# Redesigning a nanobody against a cyanobacterial acyltransferase

The target, an acyltransferase from Cyanophyceae (possibly one domain of it): METKEKIEFAGLPLAVYREIAAHLRQVEGVEVSLIPQTSQEFDYNQSQVGGLWIEYTSSSNLQSRQRVRQILTYYQSQLKDKV

The starting nanobody: EVQLLESGGGEVQPGGSLRLSCAASGFTFSNWYMSWYRQAPGKQREWVSTISDGGSISYAESVKGRFTISRDNAKNTLYLQMSSLRAEDTAVYYCAAGGGLKIYTPSGPGLLLNYWGQGTLVTVKP

Predicted complex (target, then binder):
């Protein structure tokens, strides 16, 4: 019943990853872990997080997965349309 | 509101060519990854091709060498030039937009797509 998904979005600031993770953790049956950045490039503007692990526990349902997608698409559109 | 409007579908003989267009509005087209997907009757929707905001291009193995994706940011339009068409290319073709966020599932990697068109039908006659 449990399923894991890995989410990657290059160049996202740590604060934004934390915000996304906090929002996702509010969804029923959803657990979220940050993935450490593995880039070898040195750049003080680069996020120290390489992505998120999203795990759907046995208490999740179809609405949980839909809500996760809604949260992710919201953040994606905010980041791409802020320019 | 965001709109993606596909056009250019139709009937074609095997070996023929078609050019699909996707007119985009309601978002900053040049900042988005643009993709084509297709869904044949009774089958799952499958990825066809993606062009990034920076112009990097990828294709599904089944269409490499036959299909060419392109974009015109000045016209907010995505294109798919299809040639050497086969019966198995018969499908509804969808334009889609994402921001480059990748999701890895047991089914494999994919892009998170925010916006989808309603599709245009391509029929390759036997």
């Amino acid at each position: 019943m449990e399923t894991k998904e890995k989410i990657e979005f290059a160049g996202l600031p740590l604060a934004v990853y934390r915000e996304i993770a906090a929002h996702l953790r509010q969804v029923e049956g959803v657990e979220v872990s940050l993935i450490p950045q593995t880039s070898q490039e040195f750049d003080y503007n680069q996020s120290q997080v390489g992505g998120l692990w999203i795990e759907y526990t046995s208490s999740s349902n179809l609405q949980s997965r839909q809500r996760v997608r809604q949260i992710l698409t919201y953040y994606q559109s905010q980041l791409k349309d802020k320019v | 509101e965001v709109q993606l409007l596909e056009s250019g579908g139709g009937e074609v003989q095997p070996g023929g060519s078609l050019r699909l267009s996707c007119a985009a509005s309601g978002f900053t087209f040049s900042n988005w990854y643009m993709s084509w997907y297709r869904q044949a009757p009774g089958k799952q929707r499958e990825w066809v091709s993606t062009i990034s905001d920076g112009g990097s291009i990828s294709y599904a193995e089944s269409v490499k060498g036959r299909f060419t994706i392109s974009r015109d940011n000045a016209k907010n339009t995505l294109y798919l030039q299809m040639s050497s068409l086969r019966a198995e290319d018969t499908a509804v073709y969808y334009c889609a937009a994402g921001g480059g966020l990748k999701i890895y599932t047991p089914s494999g990697p994919g892009l998170l797509l925010n916006y989808w068109g309603q599709g245009t039908l391509v029929t390759v006659k036997p």

The site combines a target strand around Lys6 to Glu8 with a helix carrying Leu72 to Asp81. The binder's CDR3 loop pairs with the strand and lies against the helix, while CDR1 meets the helix's end. Numbering is sequential along each chain, with no antibody scheme.

All structures and binding outcomes here are computed predictions, not measurements. Each round changes the template, meaning the best binder so far.

## Round 1: N31R+W32Y+N114D

Problem: Binder Asn31 and Trp32 hold target Lys80, Trp32 also meets Ser77 and Asp81, and binder Asn114 hydrogen-bonds to target Thr73 and Gln76. What does replacing all three do?

Solution: It is predicted to weaken binding greatly. No reliable pose emerges to show which change matters.

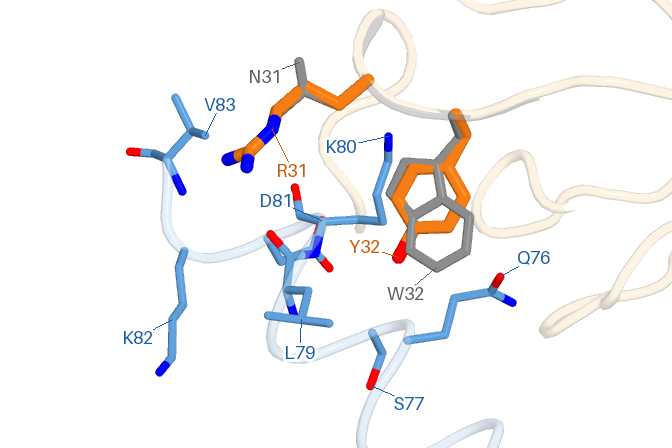
N31R+W32Y overlaid on the template's pose near target Lys80 and Asp81, with old side chains gray, new ones orange and target residues blue. Each close-up shows one of several predicted models, with close polar atoms joined by dashes; the text goes by what most predictions agree on, which may be fewer bonds.

## Round 2: G98V

Problem: Binder Gly98 only grazes target Gln76. How does valine fare?

Solution: It is predicted to weaken binding sharply, leaving the pose uncertain. The loop may need glycine's small size or flexibility here.

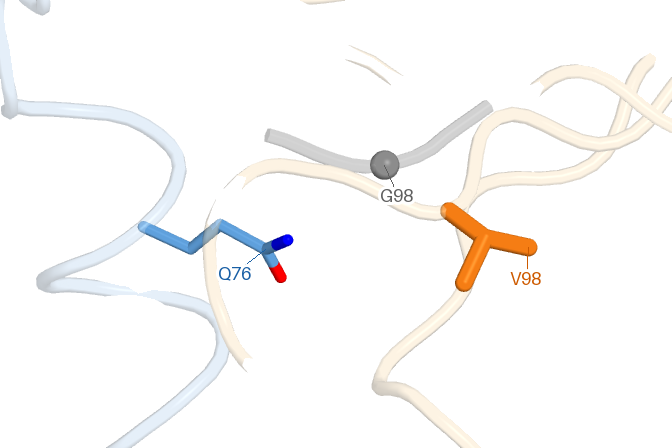
G98V beside target Gln76.

## Round 3: G100V+K102R+T105H+N114Q

Problem: Binder Gly100 and Asn114 bond to target Gln76, while binder Lys102 pairs backbones with target Glu8 and Thr105 brushes target Glu5. What about larger residues throughout?

Solution: Together they are predicted to weaken binding severely. Without a dependable pose, the cause is unclear.

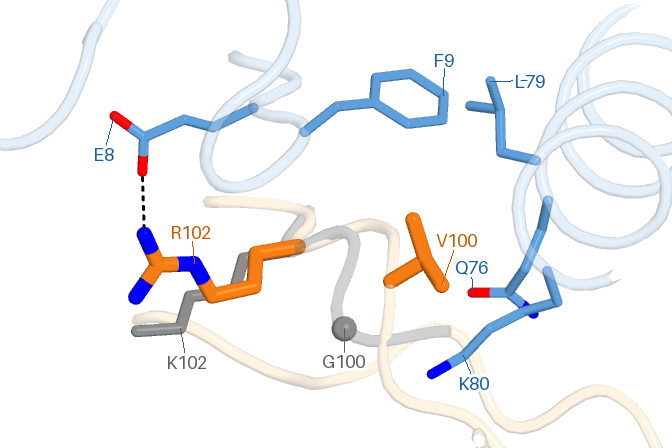
G100V+K102R near target Glu8, Phe9 and Gln76.

## Round 4: P106S

Problem: Binder Pro106, in CDR3, makes no lasting target contact. Does serine matter here?

Solution: It is predicted to strengthen binding greatly and joins the template. Ser106 hydrogen-bonds to target Glu2 through both backbone and side chain. Proline lacks a backbone NH and a hydroxyl, so supplying them probably explains the gain.

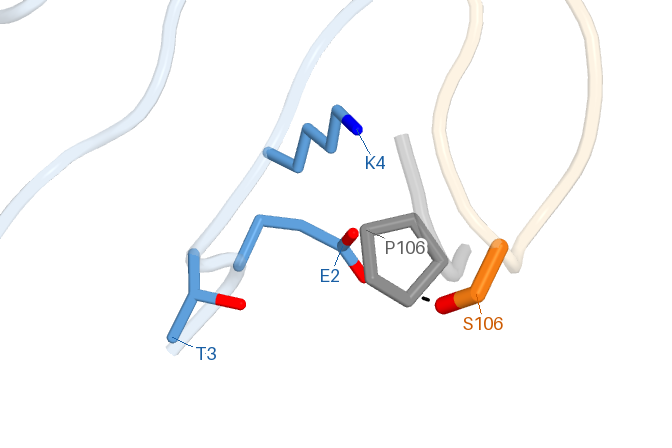
P106S near target Glu2, Thr3 and Lys4.

## Round 5: W32H+G98H+Y104E+L112N

Problem: Binder Trp32 and Leu112 rest on the target helix, Gly98 skims it, and Tyr104 lies against target Lys6 and Glu8. How do more polar residues compare?

Solution: They are predicted to weaken binding markedly, with no settled pose. Lost packing or repulsion from target Glu8 could contribute.

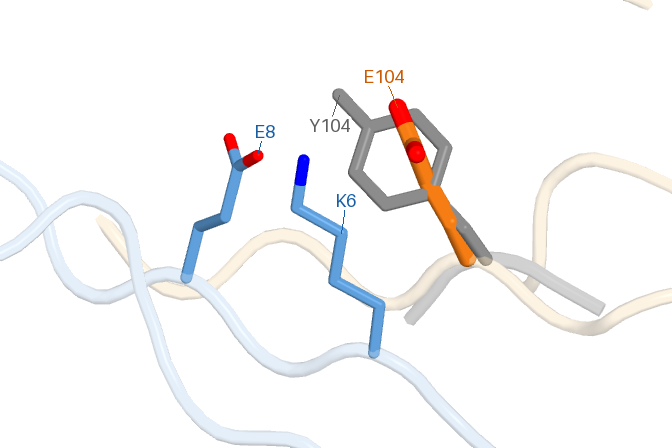
Y104E beside target Lys6 and Glu8.

## Round 6: I103W

Problem: Binder Ile103 sits against Glu5 and Ile7 of the target strand. What does tryptophan do?

Solution: The change is predicted to weaken binding. The ring additionally reaches target Val68, Arg69 and Leu72 and bonds to Glu5, but binder Thr105 and Ser106 lose target Glu2. Its bulk seems to displace the neighboring stretch of loop.

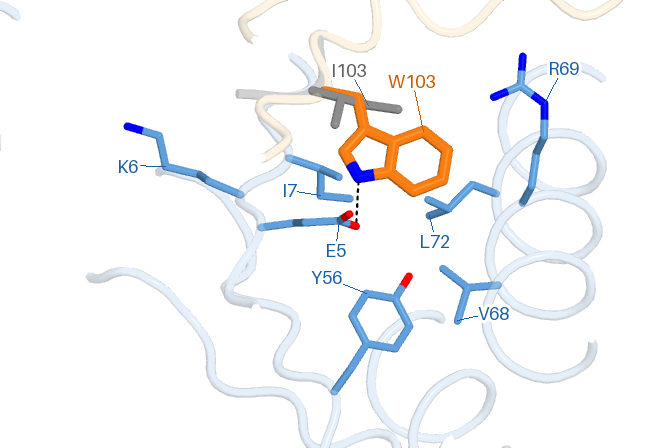
I103W among target Glu5, Ile7, Val68, Arg69 and Leu72.

## Round 7: W32Y

Problem: Binder Trp32 covers target Ser77, Lys80 and Asp81, hydrogen-bonding to the last. How does tyrosine compare?

Solution: Alone, it is predicted to weaken binding. The bond to target Asp81 survives, but Ser77 packing disappears, as does binder Asn31's backbone bond to target Lys80. The smaller ring may support CDR1 less well in this template.

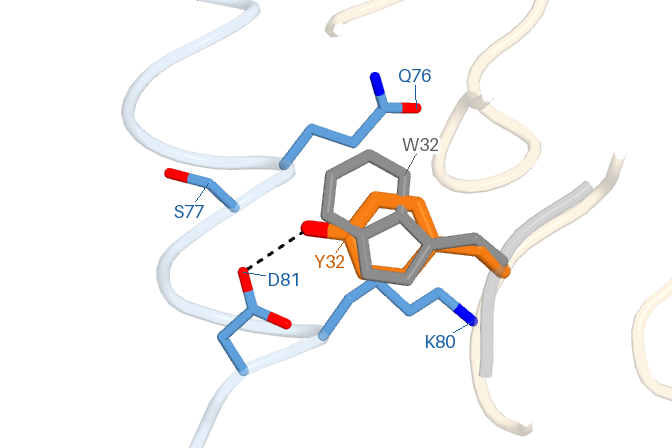
W32Y near target Ser77, Lys80 and Asp81.

## Round 8: L101F

Problem: Binder Leu101 nestles against hydrophobic target residues Ile7, Phe9 and Leu72. What if it becomes aromatic?

Solution: Predicted binding is about the same, so the template stands. The ring keeps target Phe9 but exchanges Ile7 and Leu72 for Ile20, Gln76 and Leu79, apparently an even trade.

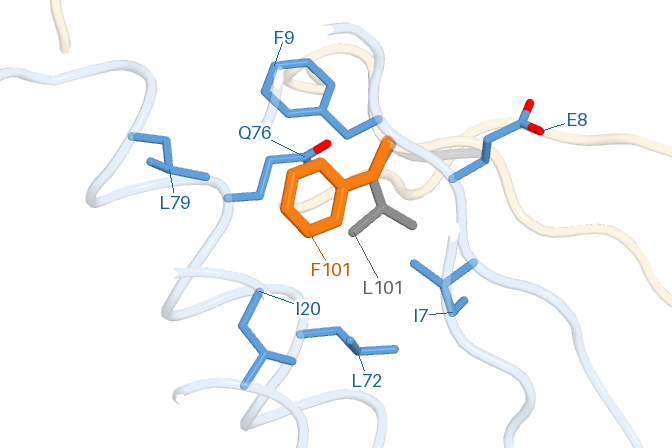
L101F among target Ile7, Phe9, Ile20 and Leu79.

## Round 9: N31R+G100L+L101F+N114S

Problem: Binder Asn31 bonds to target Lys80, while binder Gly100, Leu101 and Asn114 bond to target Gln76. What follows from changing them together?

Solution: The set is predicted to weaken binding. Binder Leu100 and Phe101 add helix packing, but Arg31 loses the bond to target Lys80's backbone, and binder Ser114 and Leu112 release target Thr73. Those losses may outweigh the packing.

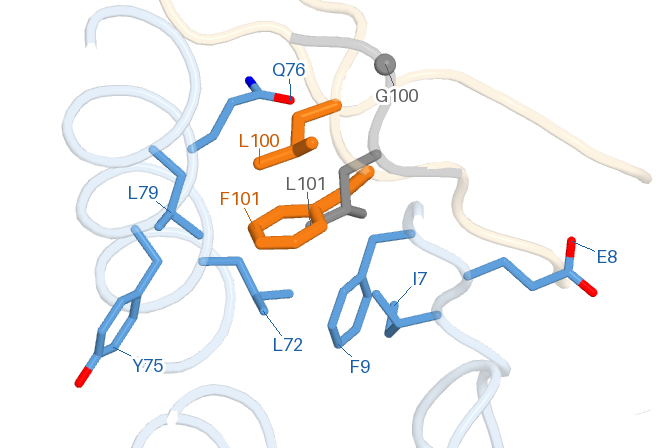
G100L+L101F near target Phe9, Tyr75, Gln76 and Leu79.

## Round 10: N31L+G100H+L101M+L112Q

Problem: Binder Asn31 holds target Lys80, and the backbones of binder Gly100, Leu101 and Leu112 hold target Gln76. How does this combination fare?

Solution: It is predicted to weaken binding greatly. No trustworthy pose remains, and the changes cannot be separated.

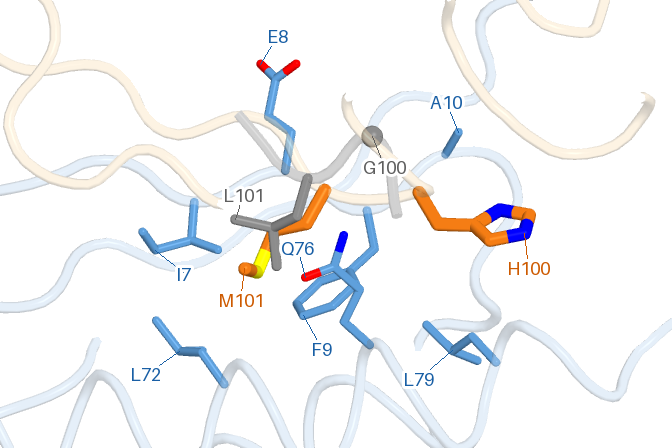
G100H+L101M near target Ile7, Phe9 and Gln76.

## Round 11: S58N+L101F+P109V

Problem: Binder Leu101 touches target Ile7, Phe9 and Leu72, whereas binder Ser58 (CDR2) and Pro109 (CDR3) have no stable contacts. What happens when all three change?

Solution: The trio is predicted to strengthen binding and is carried forward. Phe101 meets target Phe9, Ile20, Gln76 and Leu79, and binder Leu112 gains packing against target Gln76, while Asn58 and Val109 remain unengaged. L101F alone gave similar contacts without a gain, so contacts do not explain this result.

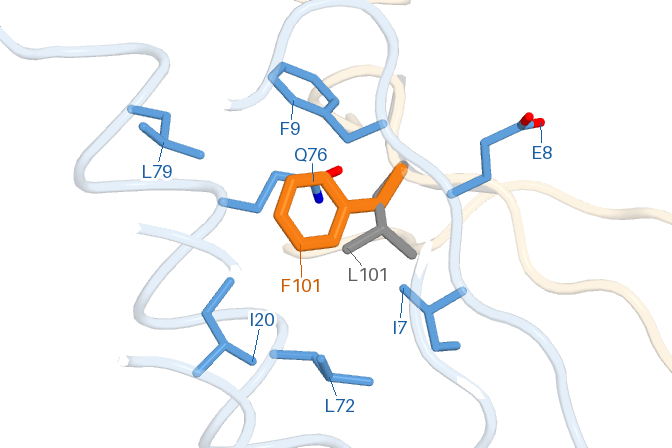
L101F beside target Phe9, Ile20, Gln76 and Leu79.

## Round 12: G99S

Problem: The backbone of binder Gly99 bonds to target Gln76. What does a small side chain do?

Solution: Serine is predicted to weaken binding sharply, with no reliable pose. The loop may require a backbone shape that favors glycine.

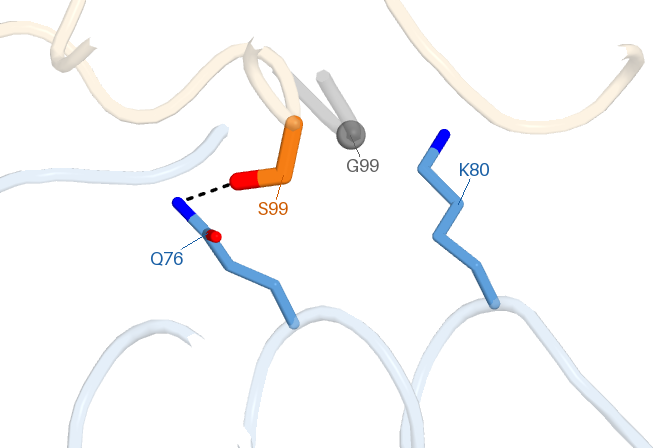
G99S near target Gln76 and Lys80.

## Round 13: W32Y+I57T+G110S+L113W

Problem: Binder Trp32 covers the target helix's end, Leu113 brushes target Thr73 and Gln76, and binder Ile57 and Gly110 lack steady contacts. How do these four changes fare?

Solution: They are predicted to strengthen binding, and all enter the template. Binder Tyr32 keeps target Lys80 and Asp81, while the other new residues make little or no contact. Binder Thr28 gains a bond to target Asp81, and Gly99 to target Lys80, though binder Asp53's salt bridge and Gly100's backbone bond disappear. Since W32Y alone hurt earlier, the benefit may come from the loops resettling in this combination.

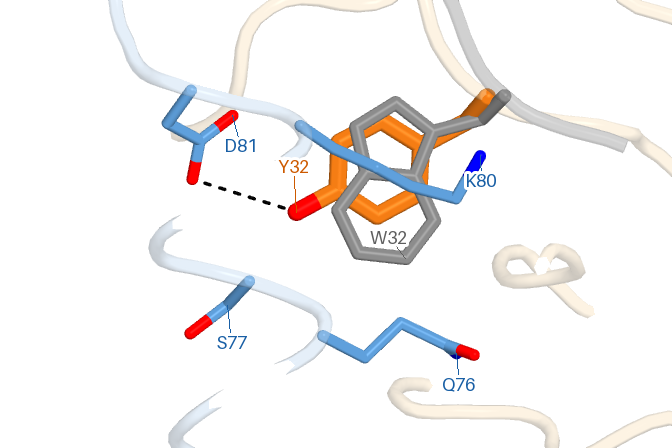
W32Y beside target Gln76, Ser77, Lys80 and Asp81.

## Round 14: F27I+G98T+Y104N+T105R

Problem: Binder Phe27 and Gly98 skim the target helix, Tyr104 covers target Lys6 and Glu8, and Thr105 meets target Glu2 and Glu5. What does replacing them do?

Solution: It is predicted to weaken binding severely, leaving the pose unresolved. Losing Gly98 is one suspect, given round 2.

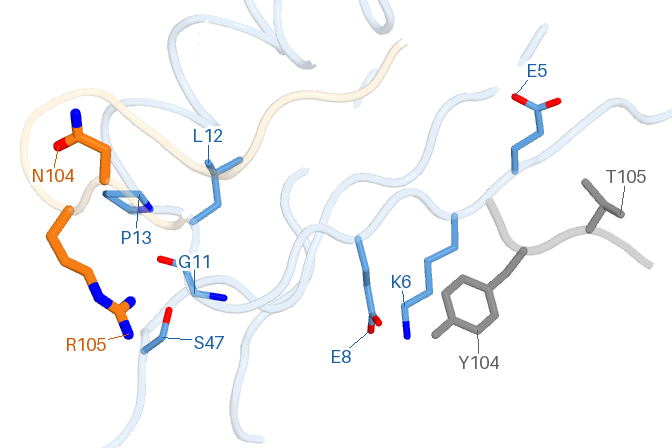
Y104N+T105R overlaid on the template's pose near target Glu5, Lys6 and Glu8.

## Round 15: F101Y

Problem: Binder Phe101 now sits among target Ile7, Phe9, Leu12, Ile20 and Gln76. What does an added hydroxyl do?

Solution: It is predicted to weaken binding greatly, with no convincing pose. This largely oily pocket probably accommodates a polar group poorly.

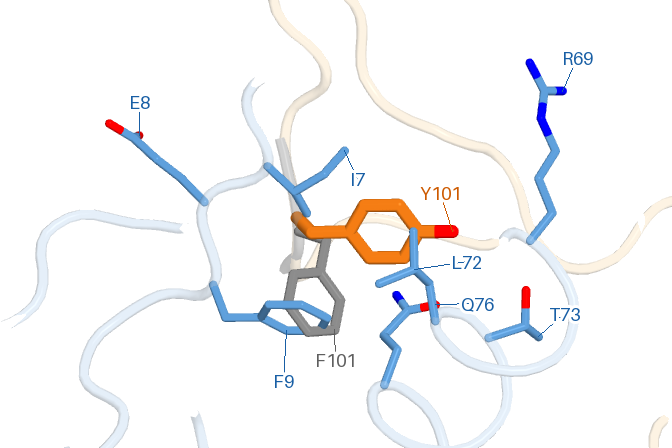
F101Y near target Ile7, Phe9, Leu72 and Gln76.

## Round 16: G98Q+G99N+Y104D+Y115F

Problem: Binder Gly98 and Tyr115 graze the target helix, Gly99 bonds to target Lys80, and Tyr104 pairs with the target strand. How does this set compare?

Solution: It is predicted to weaken binding heavily, and no pose settles. Replacing both glycines may be enough to explain that.

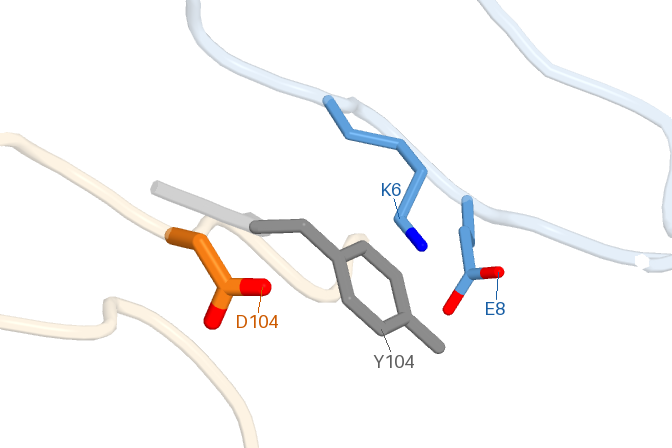
Y104D beside target Lys6 and Glu8.

## Round 17: L112Q

Problem: Binder Leu112 leans on target Leu72, Thr73 and Gln76. What about a polar residue of similar size?

Solution: Glutamine is predicted to weaken binding sharply, leaving placement uncertain. This helix face likely prefers a hydrophobic partner, since burying an unpaired amide is costly.

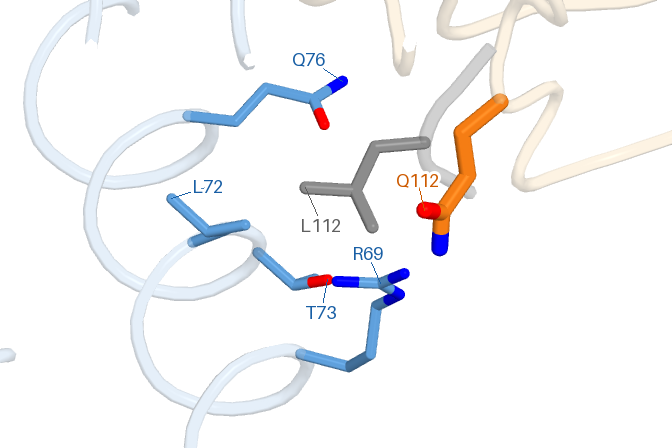
L112Q near target Leu72, Thr73 and Gln76.

## Round 18: G98V+T105A+L112V

Problem: Binder Gly98 skims the target helix, Leu112 presses against it, and Thr105 touches target Glu2 and Glu5. How do small hydrophobic residues fare?

Solution: They are predicted to weaken binding greatly, with no dependable pose. G98V hurt alone, so this says little about the other two.

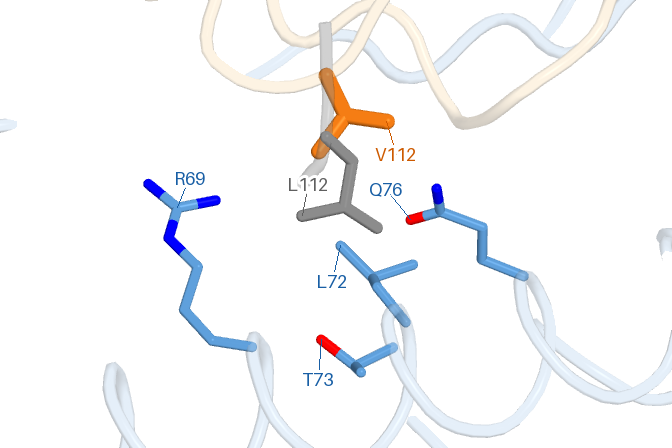
L112V near target Leu72, Thr73 and Gln76.

## Round 19: G100L+T105S+S106P+N114S

Problem: Binder Gly100 now makes only glancing contacts, Thr105 and Ser106 engage target Glu2, and Asn114 bonds to target Thr73 and Gln76. What do these changes bring?

Solution: They are predicted to weaken binding markedly. Leu100 gains packing on target Gln76 and Lys80, but Pro106 loses the bonds to target Glu2, Ser114 loses target Thr73, and CDR1 loosens from target Asp81. Restoring proline plausibly contributes, mirroring round 4.

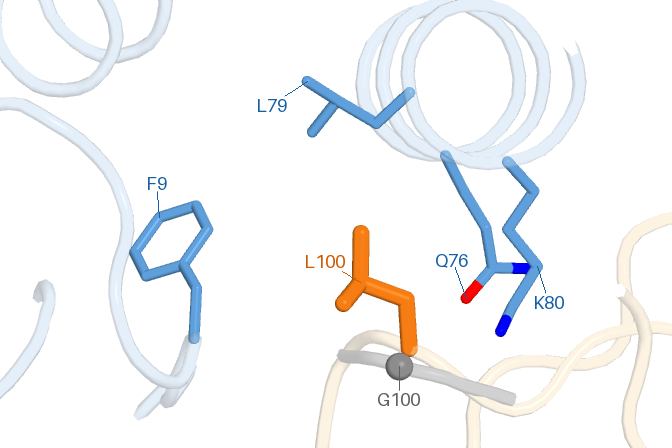
G100L among target Phe9, Gln76, Leu79 and Lys80.

## The resulting design

The best design is round 13's template, carrying W32Y+I57T+S58N+L101F+P106S+P109V+G110S+L113W. Together these changes are predicted to strengthen binding greatly over the start, with a confidently modelled interface.

Its sequence: EVQLLESGGGEVQPGGSLRLSCAASGFTFSNYYMSWYRQAPGKQREWVSTISDGGSTNYAESVKGRFTISRDNAKNTLYLQMSSLRAEDTAVYYCAAGGGFKIYTSSGVSLLWNYWGQGTLVTVKP

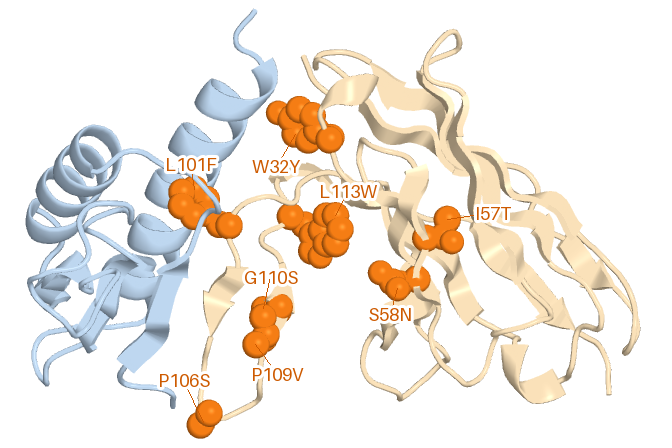
The whole final complex, with the target pale blue, the binder pale orange and side chains that differ from the start as orange spheres.

## What this target wants

Along the target strand, the predictions favor backbone pairing by binder Lys102 and Tyr104, isoleucine over tryptophan at 103, and serine at 106 to donate hydrogen bonds to target Glu2. Tyr104's ring looks useful, though it was never changed alone.

They also favor hydrophobic residues at two binder positions: phenylalanine or leucine at 101, facing target Ile7 and Phe9, and leucine at 112, against the helix. Polar contacts complete the site, with binder Asn114 holding target Thr73 and Gln76, and binder Thr28, Asn31 and an aromatic residue at 32 holding target Lys80 and Asp81. Which ring suits 32 appears to depend on the surrounding sequence.

The predictions argue against replacing binder Gly98 or Gly99, adding polar groups at 101 or 112, and placing proline at 106. Extra bulk also looks like a poor trade when it costs existing hydrogen bonds.